# A nanobody against a chemotaxis protein

A phenylalanine on one strand of the target, a chemotaxis protein, offers its ring to both the framework and the loops of the starting nanobody. A second phenylalanine lies close by, with lysines and polar residues elsewhere in the site. Every structure and binding change here comes from computation, not experiment.

Target sequence: MKLEGMILDDSDIIQETKTDRGTGQQIQIGKLNLITTNPTSTIEVKIGTDLWNGGEGGKILKQFIGKRMNFEVEYKAFSFGNDEGKHVSLTGFHLFALPESNK

Starting nanobody: QVQLVESGGGLVQAGGSLRLSCAASGRTSGIEAMGWFRQAPGKEREFVAVVLVNFGDTDYAHSVKGRFTISRDNAKNTVYLQMNSLKPEDTAVYYCAVLVRLSSGGYEDYWGQGTQVTVSS

Backbone model:
């Protein structure tokens, strides 16, 4: 879906490093803080390691700082199980696609 | 389809440790979560632990938090469960599960056949 909002500055595009406790392997993910309208709100959008792409996703997003635009997002709930005891983990908005850069 | 192969179950004394492994093969490109569930005799299957593939976040059932660690090998589509400080109450068949993103926008879960863990007192 489309989420209208704006990235205010560099501090709203955040890299996080996740370390697997058992293997010690690391991945890099992103977080994006958007200021929305109708209603006015701050919404966190998570960016998985595929779109973050070692920081290249962040470089693309920086090109859009200060622009009120539509972001392609998806609301996700990770749910296991076929019984009434389904486990639901990590709900919220996730970036579905990076914005297209000016070519 | 996704095929799951579990290993590492067995008999262990209370206070001991076991490490379970689950290797995913087949159509693995859509896997977004990998986890462990367990079912004791006469009980419903219950959640144990999960790891999110693209985000690295983990979650645990309250009863295992601090004793069990879920982990994943990024290159091999393999998930592990390190089980420490085992108790007789942990005796169950342990199932690996994966959550696969469908092109239609939903999810489908795939399950292993299970591996028996028995903790003697």
């Amino acid at each position: 879906m489309k989420l209208e909002g704006m990235i205010l500055d560099d501090s709203d595009i955040i890299q996080e490093t996740k370390t697997d406790r058992g293997t010690g392997q690391q991945i890099q993910i992103g977080k994006l803080n958007l200021i929305t309208t109708n209603p006015t709100s701050t919404i966190e959008v998570k960016i998985g390691t595929d779109l973050w792409n070692g920081g290249e996703g962040g470089k693309i997003l920086k090109q859009f700082i200060g622009k009120r635009m539509n972001f392609e997002v998806e609301y996700k709930a990770f749910s296991f199980g076929n019984d009434e005891g389904k486990h639901v983990s990590l709900t919220g908005f996730h970036l579905f696609a990076l914005p297209e850069s000016n070519k | 389809q996704v095929q799951l192969v579990e290993s590492g179950g067995g008999l262990v004394q209370a206070g001991g440790s076991l490490r379970l492994s689950c290797a995913a093969s087949g159509r693995t490109s859509g896997i977004e979560a990998m986890g462990w569930f367990r079912q004791a005799p006469g009980k419903e299957r219950e959640f144990v632990a999960v790891v999110l593939v693209n985000f690295g976040d983990t979650d645990y059932a309250h009863s295992v938090k601090g004793r069990f660690t879920i982990s994943r090998d990024n290159a091999k589509n393999t998930v592990y469960l390190q089980m420490n400080s085992l108790k007789p109450e942990d005796t169950a068949v342990y199932y690996c599960a994966v959550l696969v993103r469908l092109s239609s926008g939903g999810y489908e879960d795939y399950w292993g056949q299970g591996t028996q863990v028995t903790v003697s007192s």

Numbering runs sequentially along each chain, without an antibody numbering scheme. The two rings are the target's Phe80 and Phe78, respectively. Each design edits the nanobody and is compared with the reference, the best design so far.

## Around target Phe78

With Tyr107Trp in place, the target is predicted to be engaged about as well as by the starting nanobody. Either ring at this CDR3 position rests on target Phe78, and the larger one finds no new partner. The reference stays.

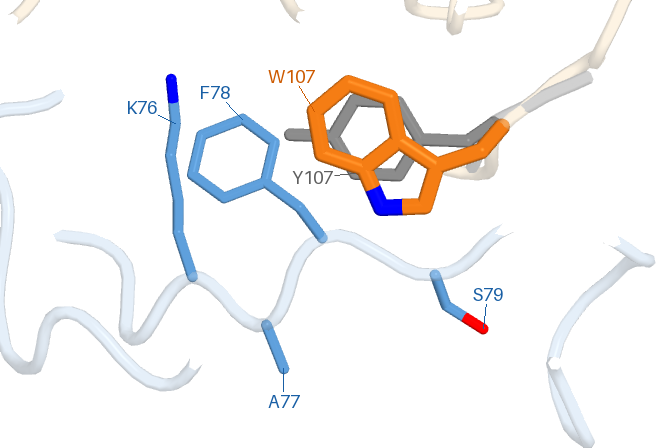
Tyr107Trp beside target Lys76, Ala77, Phe78 and Ser79, with the old side chain gray, the new one orange and target residues blue. These views use one predicted model apiece and draw its polar contacts as dashes; the discussion ignores those that don't recur across predictions.

For Leu52Ile, in CDR2, the computed verdict is neutral. Both isomers lie against target Phe78 and Leu90, so this greasy spot seems to tolerate a shifted branch, although binder Tyr107 slips off Phe78. The edit is not kept.

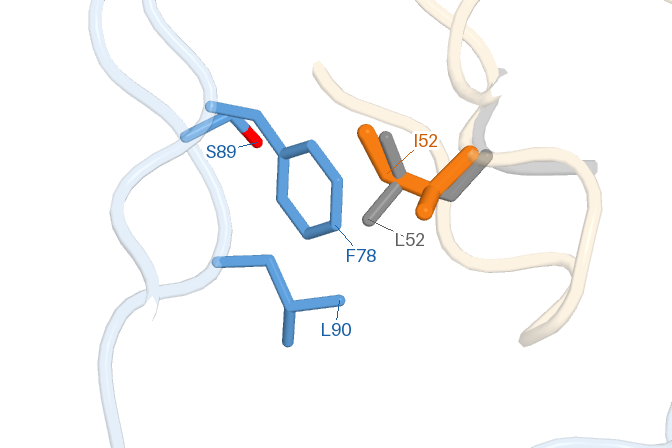
Leu52Ile with target Phe78, Ser89 and Leu90.

The predicted consequence of Leu99Asn is preserved binding. This CDR3 leucine spans target Phe78, Ser79 and Phe80. Asparagine keeps Phe80 and gives up Phe78, but hydrogen-bonds to the Ser79 backbone, which may compensate. The reference is unchanged.

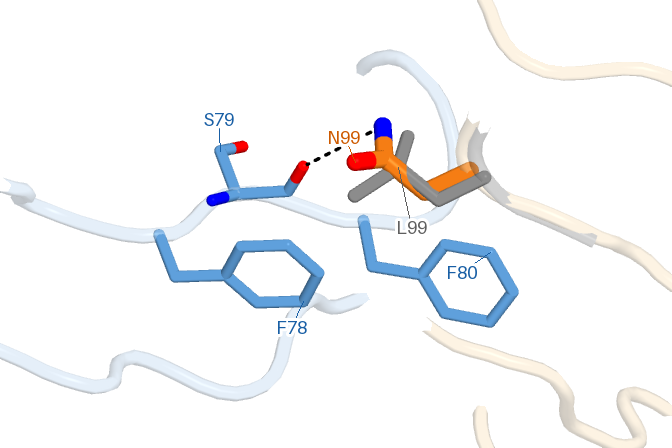
Leu99Asn with target Phe78, Ser79 and Phe80.

In predicted binding, the Leu52Asn variant is impaired. Asparagine still touches target Phe78 but loses Leu90, and binder Asn54 loses its backbone bond to target Thr49. A small polar amide is probably a poor bridge between hydrophobic side chains, and leucine stays.

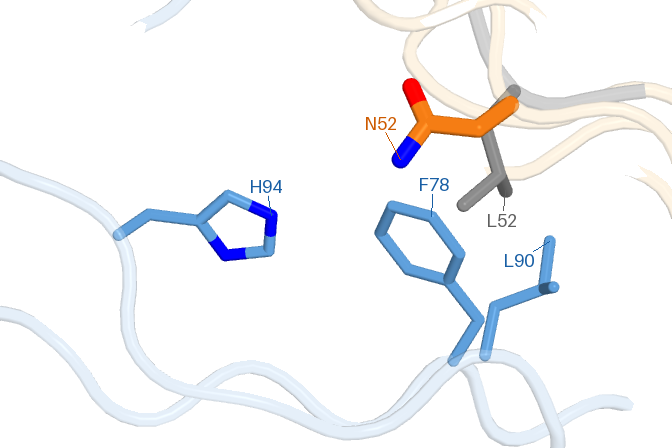
Leu52Asn with target Phe78, Leu90 and His94.

## The Lys18 and Phe80 strands of the target

With Gly56Met/Tyr107Trp in place, modelled binding is better than the reference's. In CDR2, Gly56 only grazes target Ile27, whereas methionine lies across Lys18, Thr19, Asp20, Gln25 and Ile27. Trp107 keeps target Phe78, adds Lys76 and hydrogen-bonds to the Ala77 backbone.

Since tryptophan alone is neutral, methionine filling empty space is the likelier cause, but it is not tested alone and the edits may cooperate. This design becomes the reference.

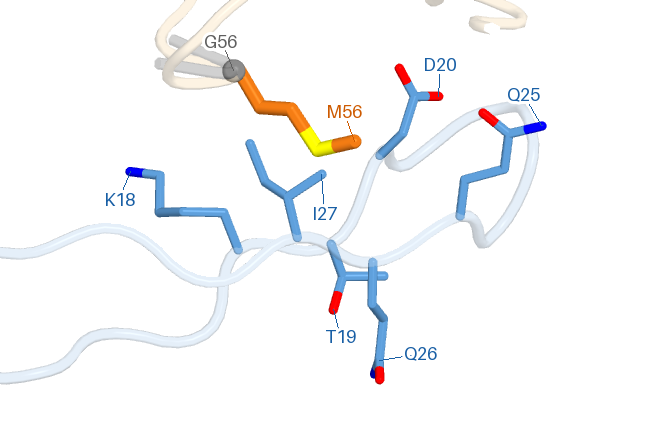
Gly56Met with target Lys18, Thr19, Asp20, Gln25, Gln26 and Ile27.

For Leu99Glu, the predicted verdict is unfavorable. Glutamate holds only target Phe80, losing Phe78 and Ser79, and binder Trp107 loses its backbone partner. Unlike asparagine, it brings a charge beside the rings and makes no compensating hydrogen bond, which may explain the cost. The edit is dropped.

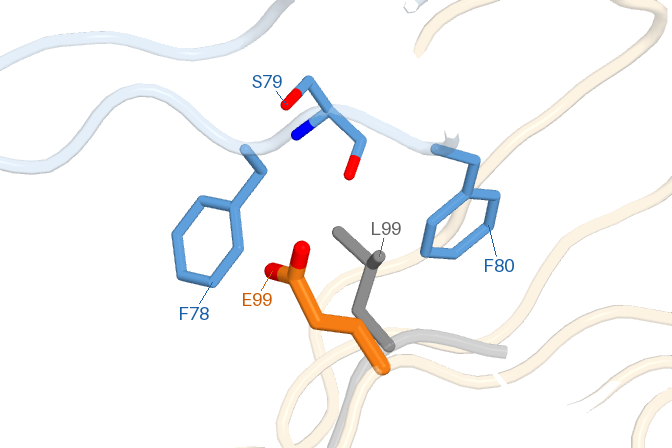
Leu99Glu with target Phe78, Ser79 and Phe80.

The computed consequence of Ala97Phe is greatly weakened binding. Both residues meet target Phe80 from the base of CDR3, but the variant loses the contacts of binder Ala33 with target Phe78 and binder Phe37 with target His87. The ring probably crowds a space suited to a methyl group, so alanine remains.

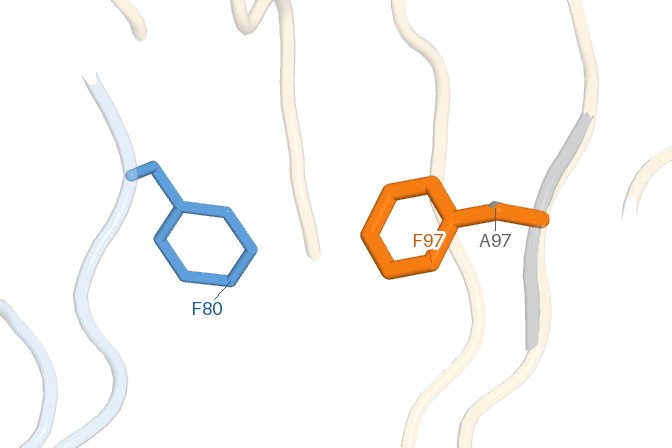
Ala97Phe near target Phe80, with the old binder laid onto the new pose.

The Asp57Lys/Leu99Val variant is severely impaired in predicted binding. Asp57, in CDR2, forms salt bridges with target Lys18 and Lys46, while lysine finds no stable partner. Valine keeps both target phenylalanines but loses Ser79. A positive charge facing lysines is the natural suspect, though neither edit is isolated. Neither is kept.

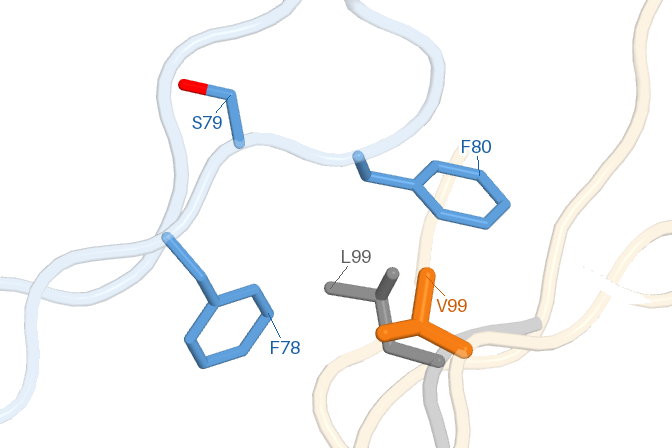
Leu99Val with target Phe78, Ser79 and Phe80.

With Asp59Met/Val98Phe in place, the target is predicted to be engaged far worse than by the reference. Binder Asp59 normally hydrogen-bonds to target Ser89 and touches Leu90, while binder Val98 just brushes target Phe80. The variant has no reliable modelled arrangement, so contacts cannot tell us which edit is responsible. Both are discarded.

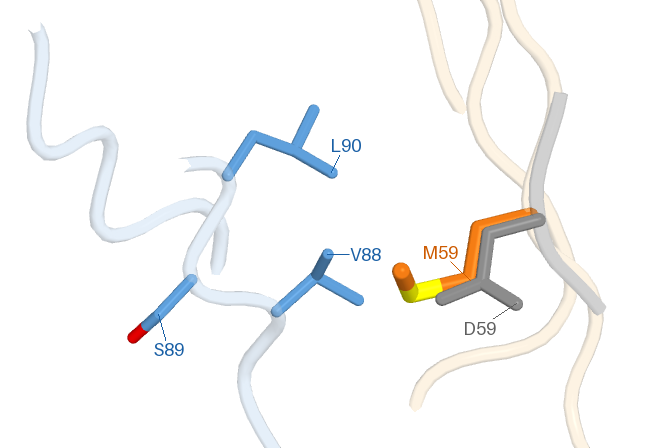
Asp59Met with target Val88, Ser89 and Leu90.

## Along CDR2

For Thr58Arg, the computed verdict is unfavorable. Threonine scarcely reaches target Leu90, and arginine adds only glancing contact with Thr19, Asp20 and Arg21, forming no salt bridge. Binder Phe55 also leaves target Ile29. These small shifts do not clearly explain the loss. Threonine stays.

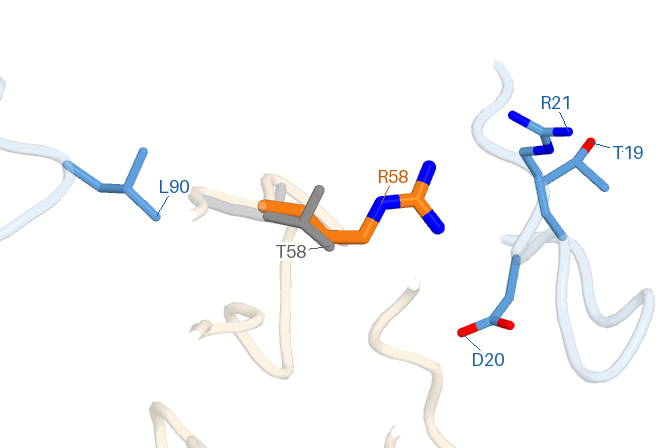
Thr58Arg with target Thr19, Asp20, Arg21 and Leu90.

The predicted consequence of Asn54Gln is strengthened binding. Asparagine offers only a backbone-to-backbone hydrogen bond with target Thr49. Glutamine retains it, bonds to the backbone of Thr49 and Asp50, and both bonds to and rests against the Asp50 side chain. The extra methylene apparently brings the amide within reach of this helix. This design is the new reference.

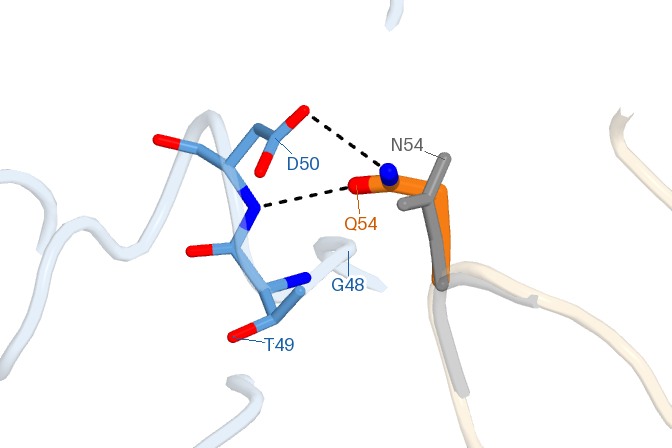
Asn54Gln with target Gly48, Thr49 and Asp50.

In modelled binding, the Leu52Tyr variant is severely impaired. Tyrosine keeps target Phe78 but trades Leu90 for Ser89, and binder Ala33 loses Phe78. Taken with isoleucine and asparagine, this suggests that the position needs a medium aliphatic side chain touching both Phe78 and Leu90. Leucine is retained.

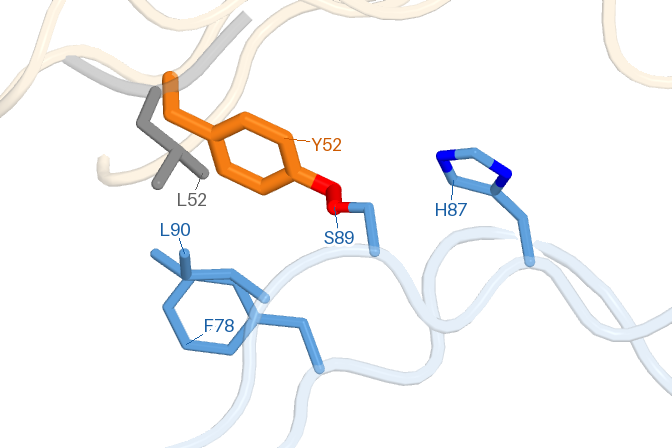
Leu52Tyr with target Phe78, His87, Ser89 and Leu90.

With Phe55Tyr in place, predicted binding is about level with the reference. The ring still sits against target Ile29, Lys46, Ile47, Gly48 and His94, and now hydrogen-bonds to His94 and the Gly48 backbone. Those bonds may merely repay the cost of stripping water from the hydroxyl. The reference stands.

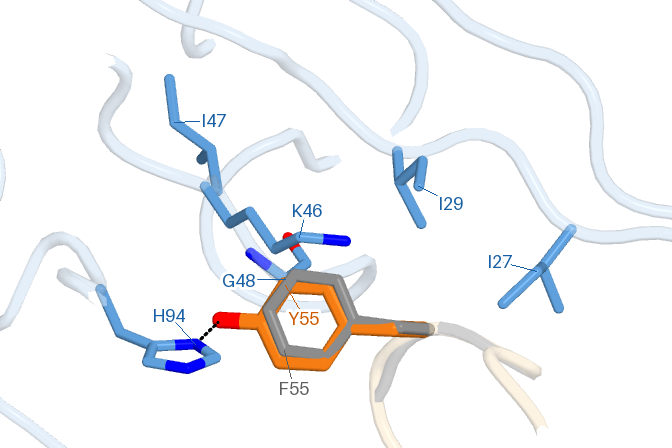
Phe55Tyr with target Ile27, Ile29, Lys46, Ile47, Gly48 and His94.

For Phe55Pro, the predicted verdict is strongly unfavorable. The variant yields no trustworthy arrangement, so its contacts cannot be read. Proline is short, lacks a backbone NH and restricts the loop, any of which could keep it from filling the patch between target Ile29 and His94. It is set aside.

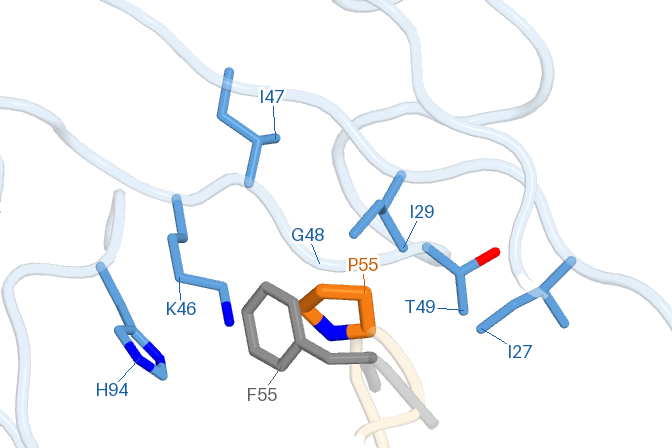
Phe55Pro laid onto the earlier design's pose, with target Ile27, Ile29, Lys46, Ile47, Gly48, Thr49 and His94.

The computed consequence of Met56Leu is preserved binding. Leucine covers target Lys18, Thr19, Asp20 and Ile27 but does not reach Gln25 and Gln26 as methionine does, so those outer contacts seem dispensable. Methionine stays in the reference.

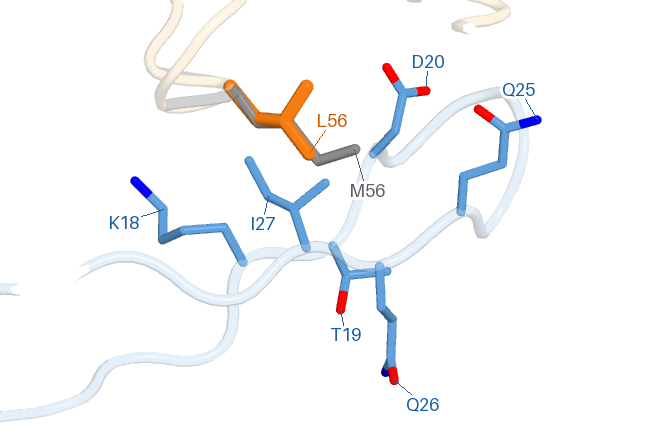
Met56Leu with target Lys18, Thr19, Asp20, Gln25, Gln26 and Ile27.

## The CDR3 and CDR2 sides of the interface

In predicted binding, the Asp109Gln variant is impaired. Both residues at this CDR3 position hydrogen-bond to the backbone of target Gly81, and glutamine also leans on Phe80 and Gly81. However, binder Ala33 loses target Phe78 and binder Phe37 loses target His87, so the longer side chain may unsettle the wider fit. Aspartate remains.

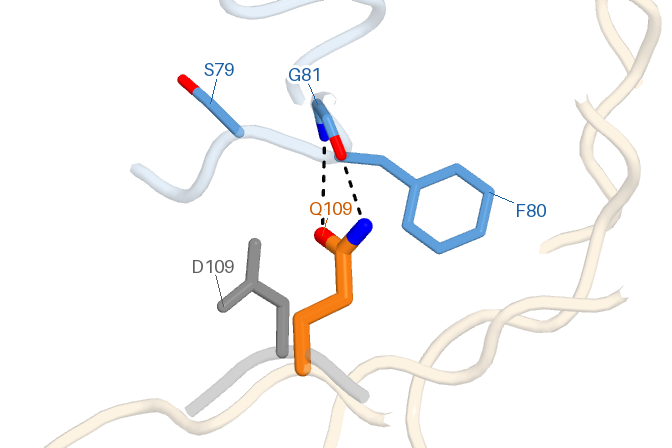
Asp109Gln with target Ser79, Phe80 and Gly81.

With Leu99Asp/Trp107Tyr in place, modelled binding is worse than the reference's. Aspartate keeps target Phe80 and forms a salt bridge with Lys76. Tyrosine keeps Lys76 and exchanges the Ala77 backbone bond for one to target Glu74. Both positions abandon Phe78, which may outweigh the polar gains, though the blame cannot be divided. Neither edit is kept.

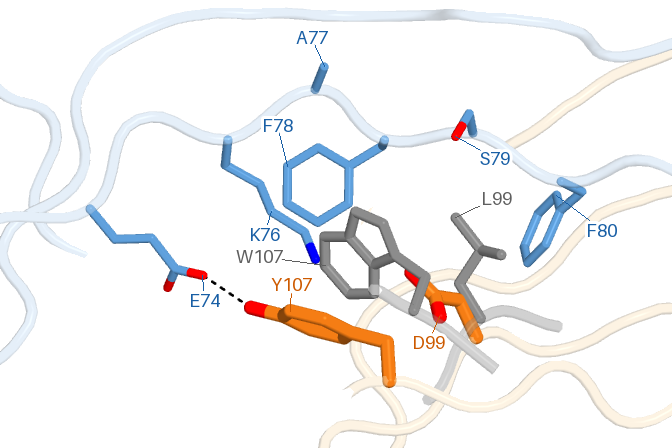
Leu99Asp/Trp107Tyr with target Glu74, Lys76, Ala77, Phe78, Ser79 and Phe80.

For Phe55Leu, the predicted verdict is favorable. Leucine gives up target Ile47 and Gly48 but holds Ile29, Lys46 and His94, and its backbone gains a hydrogen bond to target Lys18. A smaller hydrophobe may let the loop settle while still filling the patch. The edit is carried forward.

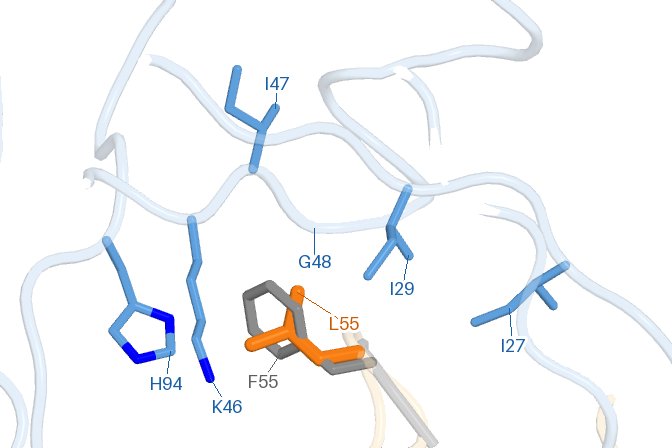
Phe55Leu with target Ile27, Ile29, Lys46, Ile47, Gly48 and His94.

## The whole interface

The best design is Asn54Gln/Phe55Leu/Gly56Met/Tyr107Trp. It is predicted to bind far better than the starting nanobody, with a confidently modelled interface.

Final nanobody: QVQLVESGGGLVQAGGSLRLSCAASGRTSGIEAMGWFRQAPGKEREFVAVVLVQLMDTDYAHSVKGRFTISRDNAKNTVYLQMNSLKPEDTAVYYCAVLVRLSSGGWEDYWGQGTQVTVSS

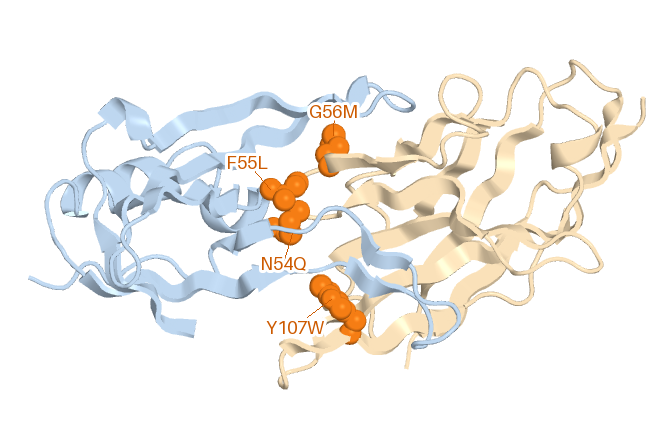
The final complex, with the target pale blue, the binder pale orange and side chains that differ from the start as orange spheres.

Around target Phe78 and Phe80, the predictions favor snug nonpolar contact: leucine or isoleucine at binder position 52, alanine at 97, leucine at 99 (where asparagine is tolerated) and an aromatic ring at 107. They also favor keeping binder Asp109 beside target Gly81.

Along CDR2, they favor glutamine at 54 to reach the target's helix, leucine at 55 against target Ile29 and His94, and methionine or leucine at 56 over target Ile27. Binder Asp57, facing the target's lysines, and Asp59, beside target Ser89, seem worth keeping, although both are changed only in paired edits.

The predictions disfavor bulky rings at binder positions 52 and 97, asparagine at 52, proline at 55, arginine at 58 and acids at 99. Above all, they favor side chains that fit the available space, since added contacts alone often bring no gain.